Nanobody mutations against a Vibrionaceae RloB domain-containing protein

A tyrosine on one of the target's helices marked the binding site on this RloB domain-containing protein from Vibrionaceae. Around it lay hydrophobic helical side chains, a beta strand and several charged residues. The structures and binding outcomes described here came from prediction, and none was measured.

Target sequence: MGKDNIFHKLKAKANRSKKRAHEKKEPYPKFLIVCEDTVSGYHYLIEAVRHFRLSTANFSIVGLGQDPLDIVRDAERRFNEEKKSHKPDFERVFCVFDKDNHARYYNAISKVDSINKSIGYDAPIFTAITSIPCFEIWLILHFEYTTKLYTDQERKTASNQVVKDLTGFIKNYDKSNKTALKDTIQLLPSAITNAQRLCTYCEKNNSESPATKMHELMTFISSLK

Starting nanobody: QVQLQESGGGLVQAGGSLRLSCTTSGFTSKIQIVSWFRQAPGEEREFVGAIYVPIDDTDYADSVKGRFTISRDNAKNTFYLQMNSLKTEDTAVYYCAANDRSTIQVGDEDQYDYWGQGTQVTVSS

Co-folded model of the target and the binder:
């Protein structure tokens, strides 16, 4: 079964769940997101799923106060536990984390690759949804395309500088923000285009930062509508 | 073996206050959401409020907003429902519910894997 057939199947099942009260259906497709427990990032993902009315799809969103490798390990444990149960498997697993200053960032990426090889499916089940230096670069890309390099400075981390620049677009933004989806959703097509441009820039210039893969997750979530 | 146990119910006069506790045990994964529901006699169970444990954020039903507050102990095994300015229509069996994964529809009782046995709250006029 091809990747396109899988997506069409998932979309059809999600739409059918809107009629659940009057029909018996096969189990809905299940997806797992494991992310950091920042208020802004966690709340954004909750609101994204709500916005696209995916409440009839079986999304599980888990927030952890742990580093990138622990996020991936927790996601793997949950995938394996569900696989051993009588419940349907998770069909996609998204590990969402920032590079920031995490020592085990690259270990987390390697672990995702290792898990996918171990599972042995035609298409990868686990996806690392990364942002460099942090999630807020994705929010900036809603408002403008930028390749600005953020590096740690004497009294400000690269992430603090991204958040500061974001306040020019979202007044009084900080990591406790709960309105980021609402403030940015109308600009989502621009953000996706800008994130794709940034990925191309990084490849062409052999650059790792700034970067985000949040557009891959948001494209997935929005396509299930 | 996951267990949730409510306590703190009882009889209270209208305008009074009561604090319910929900003690959790047996979770091997980090709890992601704890919610309170209530059921009056002859009524369907209704959502009261929830706490998103990873970010300590709360959400409440309109009927209790401003009067009820959900909090947690620093030990992270007990959750509280502080009920102030109680009314007779708050009379119900109160249940806590939880899971180790976040749900998108916190008011849908089918989204919760684990439930307590309930504790009676009676508000007299």
């Amino acid at each position: 079964m091809g990747k396109d057939n899988i997506f069409h199947k998932l979309k059809a099942k999600a739409n059918r769940s809107k009629k659940r009260a009057h029909e018996k259906k096969e189990p809905y497709p299940k997806f797992l997101i494991v992310c950091e427990d920042t208020v802004s990032g966690y709340h954004y993902l909750i609101e994204a799923v709500r916005h696209f009315r995916l409440s009839t799809a079986n999304f599980s969103i888990v927030g952890l106060g742990q580093d990138p490798l622990d996020i991936v390990r927790d996601a793997e444990r949950r995938f394996n536990e569900e696989k051993k149960s009588h419940k349907p498997d998770f069909e996609r697993v998204f590990c969402v984390f920032d590079k920031d200053n995490h020592a085990r960032y690259y270990n987390a990426i390697s672990k995702v690759d290792s898990i996918n090889k171990s599972i042995g499916y035609d298409a990868p089940i686990f996806t690392a949804i990364t942002s460099i230096p942090c999630f807020e670069i994705w929010l900036i890309l809603h408002f403008e395309y930028t390749t600005k390099l953020y590096t740690d400075q004497e009294r400000k981390t690269a992430s603090n500088q991204v958040v500061k620049d974001l306040t020019g677009f979202i007044k009084n933004y900080d990591k406790s923000n709960k309105t980021a989806l609402k403030d940015t959703i109308q600009l989502l097509p621009s953000a996706i285009t800008n994130a794709q441009r940034l990925c191309t820039y990084c490849e062409k210039n052999n650059s790792e930062s700034p970067a985000t893969k949040m557009h891959e997750l948001m494209t997935f979530i929005s396509s299930l509508k | 073996q996951v267990q949730l146990q409510e306590s703190g119910g009882g009889l209270v006069q209208a305008g009074g206050s009561l604090r319910l506790s929900c003690t959790t045990s047996g979770f091997t994964s980090k709890i992601q959401i704890v919610s309170w529901f209530r059921q009056a006699p002859g009524e369907e169970r209704e959502f009261v409020g929830a706490i998103y444990v990873p970010i300590d954020d709360t959400d409440y039903a309109d009927s209790v907003k401003g009067r009820f507050t959900i909090s947690r102990d620093n030990a992270k095994n007990t959750f509280y429902l502080q009920m102030n300015s109680l009314k007779t229509e708050d009379t119900a069996v109160y249940y806590c519910a939880a899971n180790d994964r976040s749900t998108i529809q916190v008011g849908d009782e089918d989204q919760y894997d684990y439930w307590g046995q309930g504790t009676q709250v009676t508000v007299s006029s």

Residues are numbered sequentially along each chain, not by an antibody scheme. At the start, the binder's CDR2 gathered around target Tyr42, CDR3 paired with the strand at target Ile61, and CDR1 reached target Val62, Gly63 and Arg77. Each mutant was made from and compared with the baseline, meaning the best design up to that point.

Pro54 to Arg in CDR2, with Asp100 to Glu in CDR3, greatly weakened predicted binding. The proline had rested against target Tyr42 and Gly63, and Asp100 had made a backbone hydrogen bond to target Arg78. The mutant could not be placed reliably, so its contacts were unknown. A long, charged arginine may have fitted poorly in the space of a compact ring, but neither mutation was tested alone.

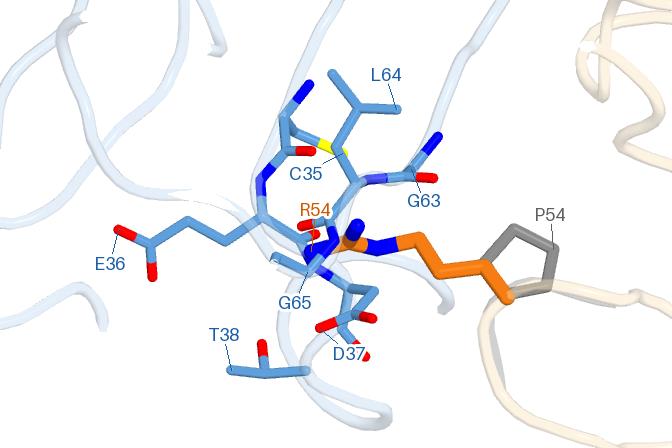
Pro54 to Arg, laid onto the earlier pose near target Asp37 and Gly63, with the old side chain gray, the new one orange and target residues blue. The close-ups each come from a single predicted structure, whose polar contacts are dashed; the description keeps to bonds found in a majority of the models.

Predicted binding for the mutant with Gln32 to Leu and Arg101 to Tyr was far lower than for the baseline. In CDR1, Gln32 had touched target Val62 and hydrogen-bonded to the backbone of Gly63, which a leucine side chain cannot do. In CDR3, Arg101 had formed a salt bridge with target Glu82. Again no trustworthy pose emerged, leaving the cause uncertain.

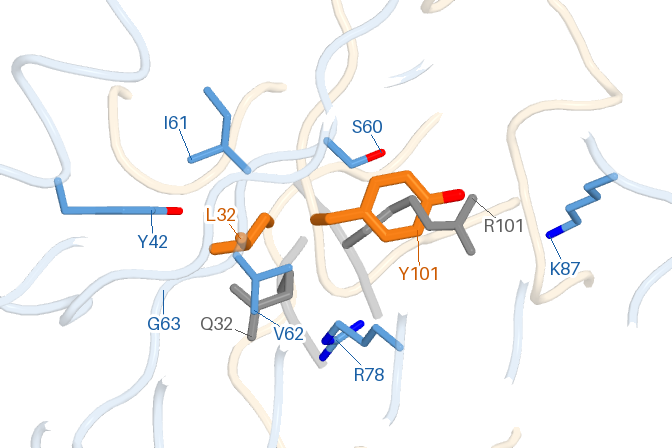
Gln32 to Leu and Arg101 to Tyr, with target Ser60, Val62, Gly63 and Lys87.

Gln105 to Thr in CDR3 moved predicted binding essentially nowhere. Although the pose shifted, neither side chain held a steady contact with the target, which probably explained the indifference. The starting design remained the baseline.

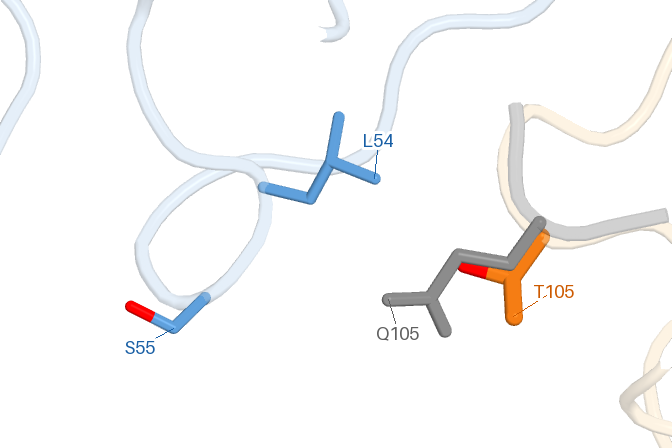
Gln105 to Thr, near target Leu54 and Ser55.

With Arg101 to Phe, the modelled interaction was reinforced. The arginine had paired with target Glu82, but it had also sat close to the positive charges of target Lys30 and Lys87. Phenylalanine kept the existing contact with target Ser60 in a shifted pose, and relief from repulsion plausibly outweighed the lost salt bridge. Tyrosine had removed the same charge, so that earlier loss probably came from its hydroxyl or from the accompanying Gln32 to Leu. Phe101 was carried forward.

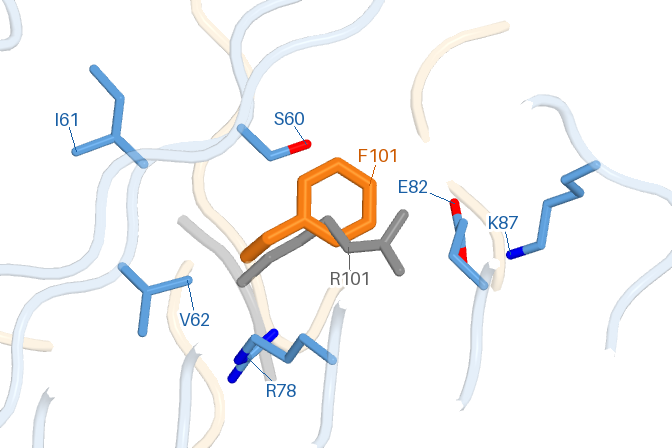
Arg101 to Phe, with target Ser60, Glu82 and Lys87.

Asp57 to Pro in CDR2, with Ile104 to Leu in CDR3, sharply weakened computed binding. Proline gave up the aspartate's salt bridge with target Lys178 and lay against His43 instead. Ile104 had touched target Val49, Arg50 and Ile61, whereas leucine reached only Val49. The pose moved, and binder Tyr52 came away from target Tyr42. Lost charge pairing and poorer packing could both have contributed, and the pair was dropped.

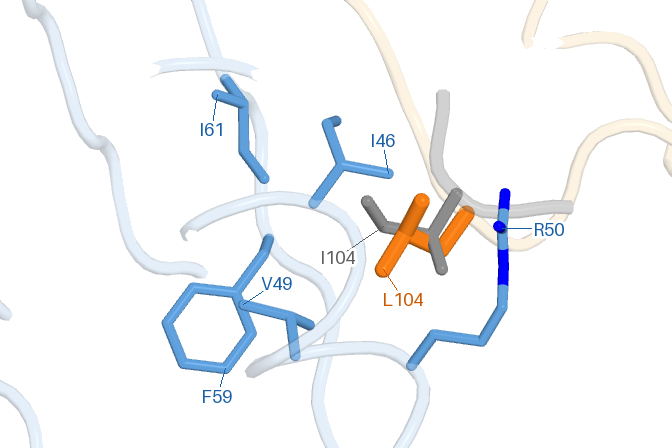
Ile104 to Leu, with target Val49, Arg50 and Ile61.

Predicted binding for the mutant with Ile55 to Thr and Ser102 to Thr seemed level with the baseline. In CDR2, Thr55 kept the contacts with target Val39, Tyr42 and His43 and added a hydrogen bond to His43. In CDR3, Thr102 preserved the serine's hydrogen bond to target Tyr42 and its backbone pairing with Ile61. A shift also brought binder Tyr52 and Asp57 against target His43. The added contacts brought no evident benefit, and neither mutation was kept.

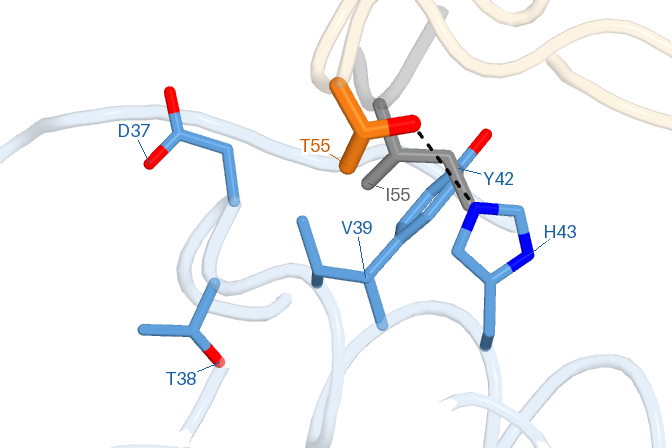
Ile55 to Thr, with target Val39, Tyr42 and His43.

Ile55 to Leu alone pushed predicted binding downward. Leucine met the same target residues and gained a backbone hydrogen bond to target Lys178. However, the binder shifted, separating its Tyr52 from target Tyr42 and its Pro54 from target Gly63. Isoleucine and threonine both branch at the beta carbon, next to the backbone, and that shape may have seated the loop better. Ile55 stayed.

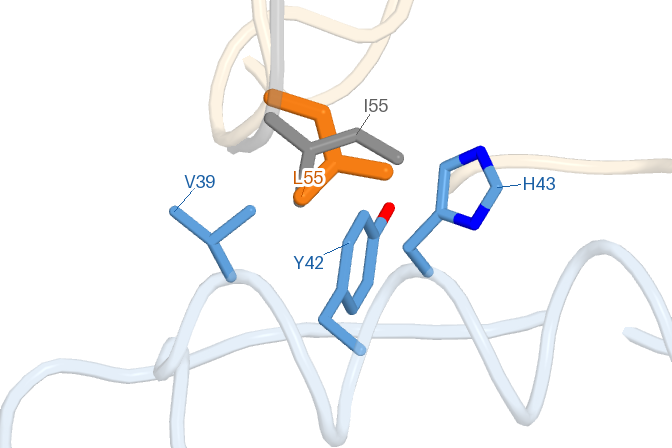
Ile55 to Leu beside target Val39, Tyr42 and His43, with the old binder laid onto the new pose.

With Pro54 to Gly and Ile55 to Met, the modelled interaction was severely undermined. Glycine lost the proline's contacts with target Tyr42 and Gly63 and only grazed Val39. Methionine kept target Tyr42 and His43, exchanged Val39 for Ile46 and made a backbone hydrogen bond to Lys178. In the altered pose, binder Tyr52 leaned on target Arg50, while binder Asp57 no longer rested against Lys178. Two flexible residues side by side may have loosened CDR2, and both were discarded.

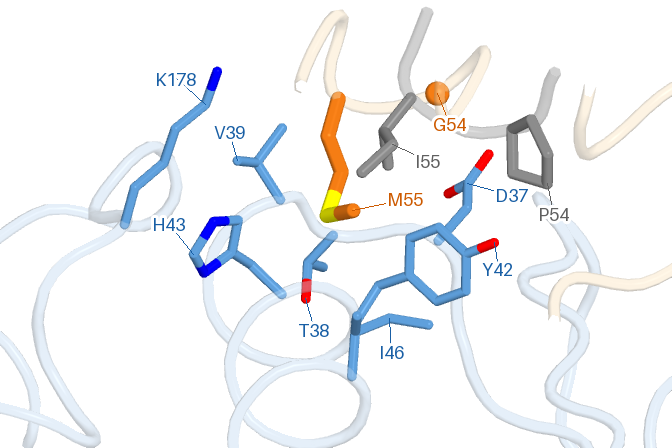
Pro54 to Gly and Ile55 to Met, with target Val39, Tyr42, Ile46 and Lys178.

Lys30 to Ser in CDR1, with Gly107 to Lys in CDR3, weakened predicted binding. The binder's Lys30 had formed a salt bridge with target Asp37, whereas the short, neutral serine merely brushed target Leu64 and Arg78. Position 107 had no lasting contact before or after. The missing salt bridge was the likelier cause, although the pose moved and the new lysine could not be excluded. The baseline stood.

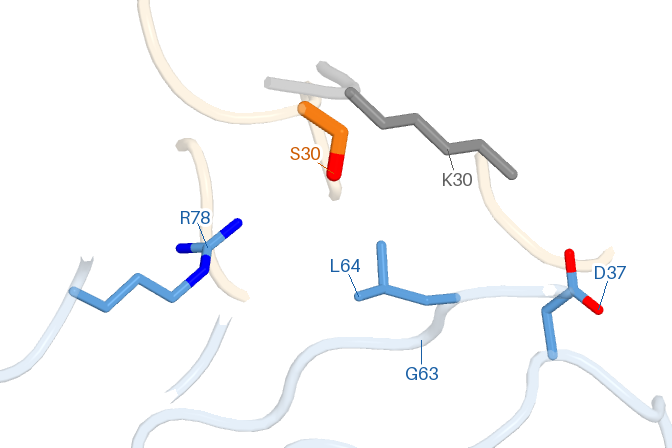
Lys30 to Ser, with target Asp37, Leu64 and Arg78.

Computed binding for the mutant with Tyr52 to Phe and Ser102 to Ala was higher than for the baseline. Each mutation removed a hydroxyl and its hydrogen bond, to target Arg50 and Tyr42 respectively. The pose adjusted, but Phe52 still lay against target Tyr42 and Ile46, and Ala102 kept the backbone pairing with target Ile61. Polar groups must shed water to enter an interface, and these bonds may not have repaid that cost. Both mutations joined the baseline, their separate effects unknown.

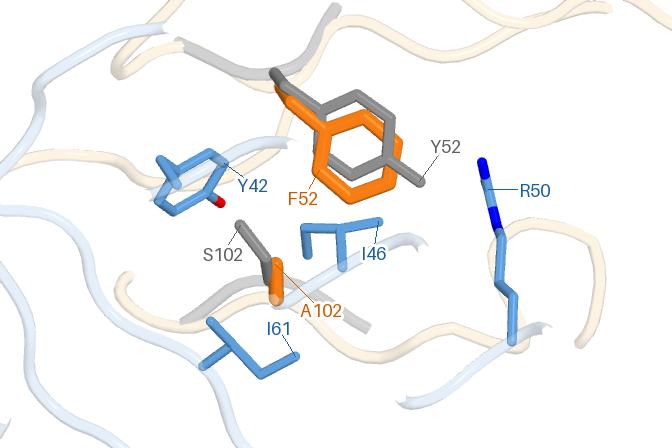
Tyr52 to Phe and Ser102 to Ala, with target Tyr42, Ile46, Arg50 and Ile61.

Ile33 to Leu in CDR1, with Pro54 to Leu, pushed predicted binding upward. Position 33 had no stable target contact in either form, and the binder's new Leu54 touched target Tyr42 and Gly63 as proline had. The differences appeared elsewhere as the pose shifted. Binder Gln32 gained a hydrogen bond to target Tyr42, and binder Ile55 a backbone hydrogen bond to target Lys178. Meanwhile, binder Phe52 left Tyr42, and binder Asp57 approached the like charge of target Glu47. The reseating was apparently favorable on balance, and both leucines were carried forward.

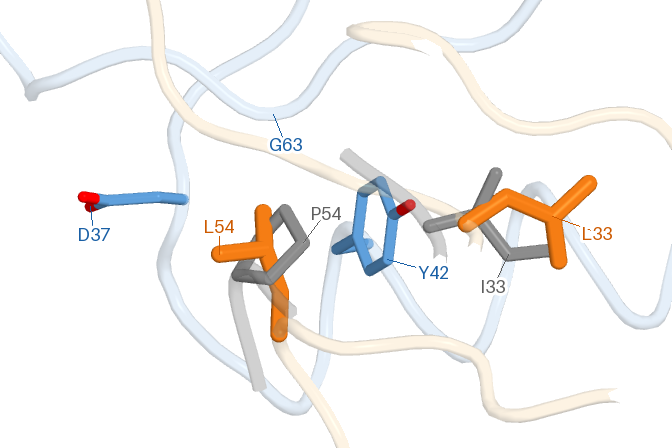
Ile33 to Leu and Pro54 to Leu, with target Asp37, Tyr42 and Gly63.

With Gln105 to Leu, the modelled strength of the interaction was essentially undisturbed. In this baseline, the glutamine hydrogen-bonded to the backbone of the target's own Leu54. Leucine instead settled against target Asn58 in a shifted pose, seemingly an even trade of a polar contact for a packing one. Gln105 was retained.

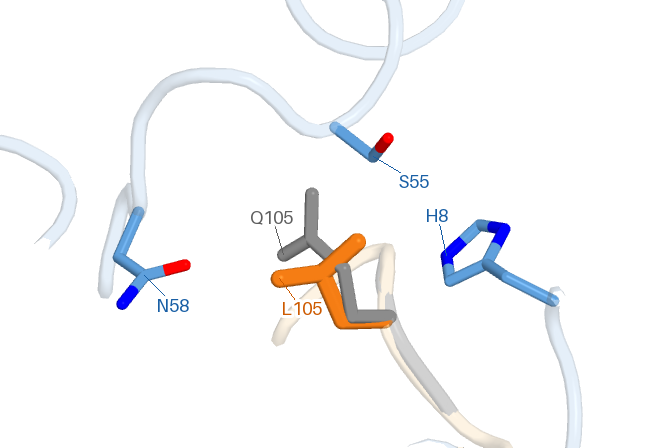
Gln105 to Leu near target Ser55 and Asn58, with the old binder laid onto the new pose.

Ser29 to Thr in CDR1, with Ile55 to Ala, weakened predicted binding. Position 29 only skimmed the target near Arg77 in both forms. Alanine kept the contact with target Tyr42 and the backbone bond to Lys178, but fell short of Val39 and His43. Binder Leu54 picked up target Asp37, yet binder Gln32 lost its bond to Tyr42, and binder Asp57 its salt bridge with Lys178. The smaller side chain at position 55 was the more probable cause, and the baseline was unchanged.

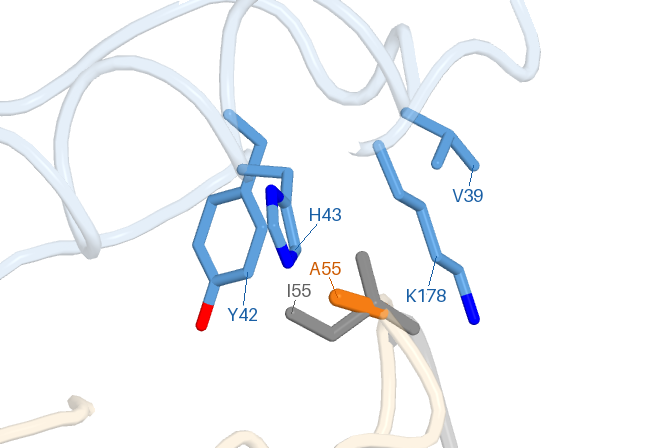
Ile55 to Ala, with target Val39, Tyr42, His43 and Lys178.

Expected binding for the mutant with Phe52 to Ser and Leu54 to Ile was lower than for the baseline. Serine lost the ring's contact with target Ile46 and scarcely reached Tyr42. Isoleucine kept target Tyr42 and Gly63 and added Asp37, but binder Gln32 lost its hydrogen bond to Tyr42. Removing the aromatic ring may have left hydrophobic surface uncovered, though the changed branching at position 54 could also have mattered. Neither mutation was kept.

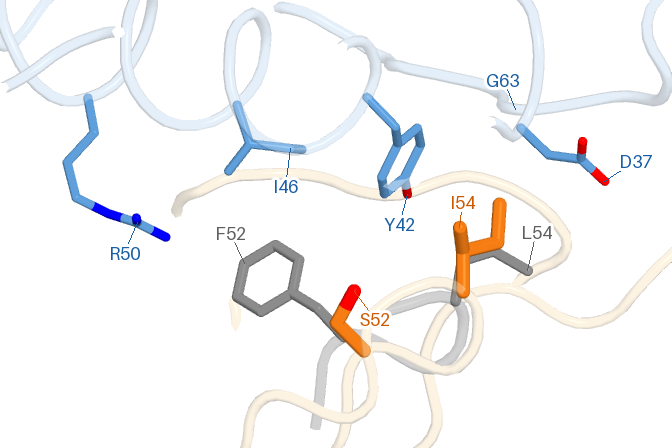
Phe52 to Ser and Leu54 to Ile, with target Asp37, Tyr42, Ile46 and Gly63.

The best design overall carried Ile33 to Leu, Tyr52 to Phe, Pro54 to Leu, Arg101 to Phe and Ser102 to Ala. It was predicted to bind far better than the starting nanobody, and its interface was modelled with confidence.

Final nanobody: QVQLQESGGGLVQAGGSLRLSCTTSGFTSKIQLVSWFRQAPGEEREFVGAIFVLIDDTDYADSVKGRFTISRDNAKNTFYLQMNSLKTEDTAVYYCAANDFATIQVGDEDQYDYWGQGTQVTVSS

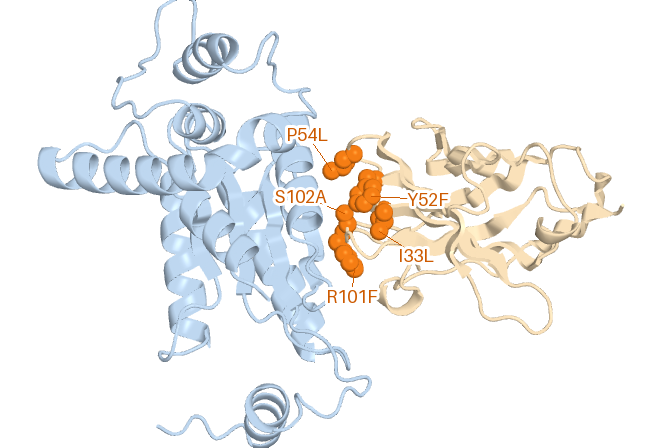
The final complex, with the target pale blue, the binder pale orange and the side chains that differ from the start as orange spheres.

Against this target, the predictions favored a hydrophobic CDR2 on the helix bearing Val39, Tyr42, His43 and Ile46. That meant phenylalanine at binder position 52, leucine at 54 and a beta-branched residue at 55. In CDR3, they favored uncharged phenylalanine at 101 near the target's lysines, a small residue at 102 pairing its backbone with target Ile61, and isoleucine at 104 against target Val49 and Arg50. Position 105 tolerated both replacements tried.

The favored designs also kept binder Gln32 bonded to target Gly63, binder Lys30 opposite target Asp37, and binder Asp57 opposite target Lys178. Only positions 55, 101 and 105 were changed alone, so the other preferences rested on paired mutations. The predictions argued against shrinking the hydrophobic CDR2 residues, placing arginine at 54 or 101, giving up the salt bridges at 30 and 57, and treating an extra hydrogen bond as a gain in itself.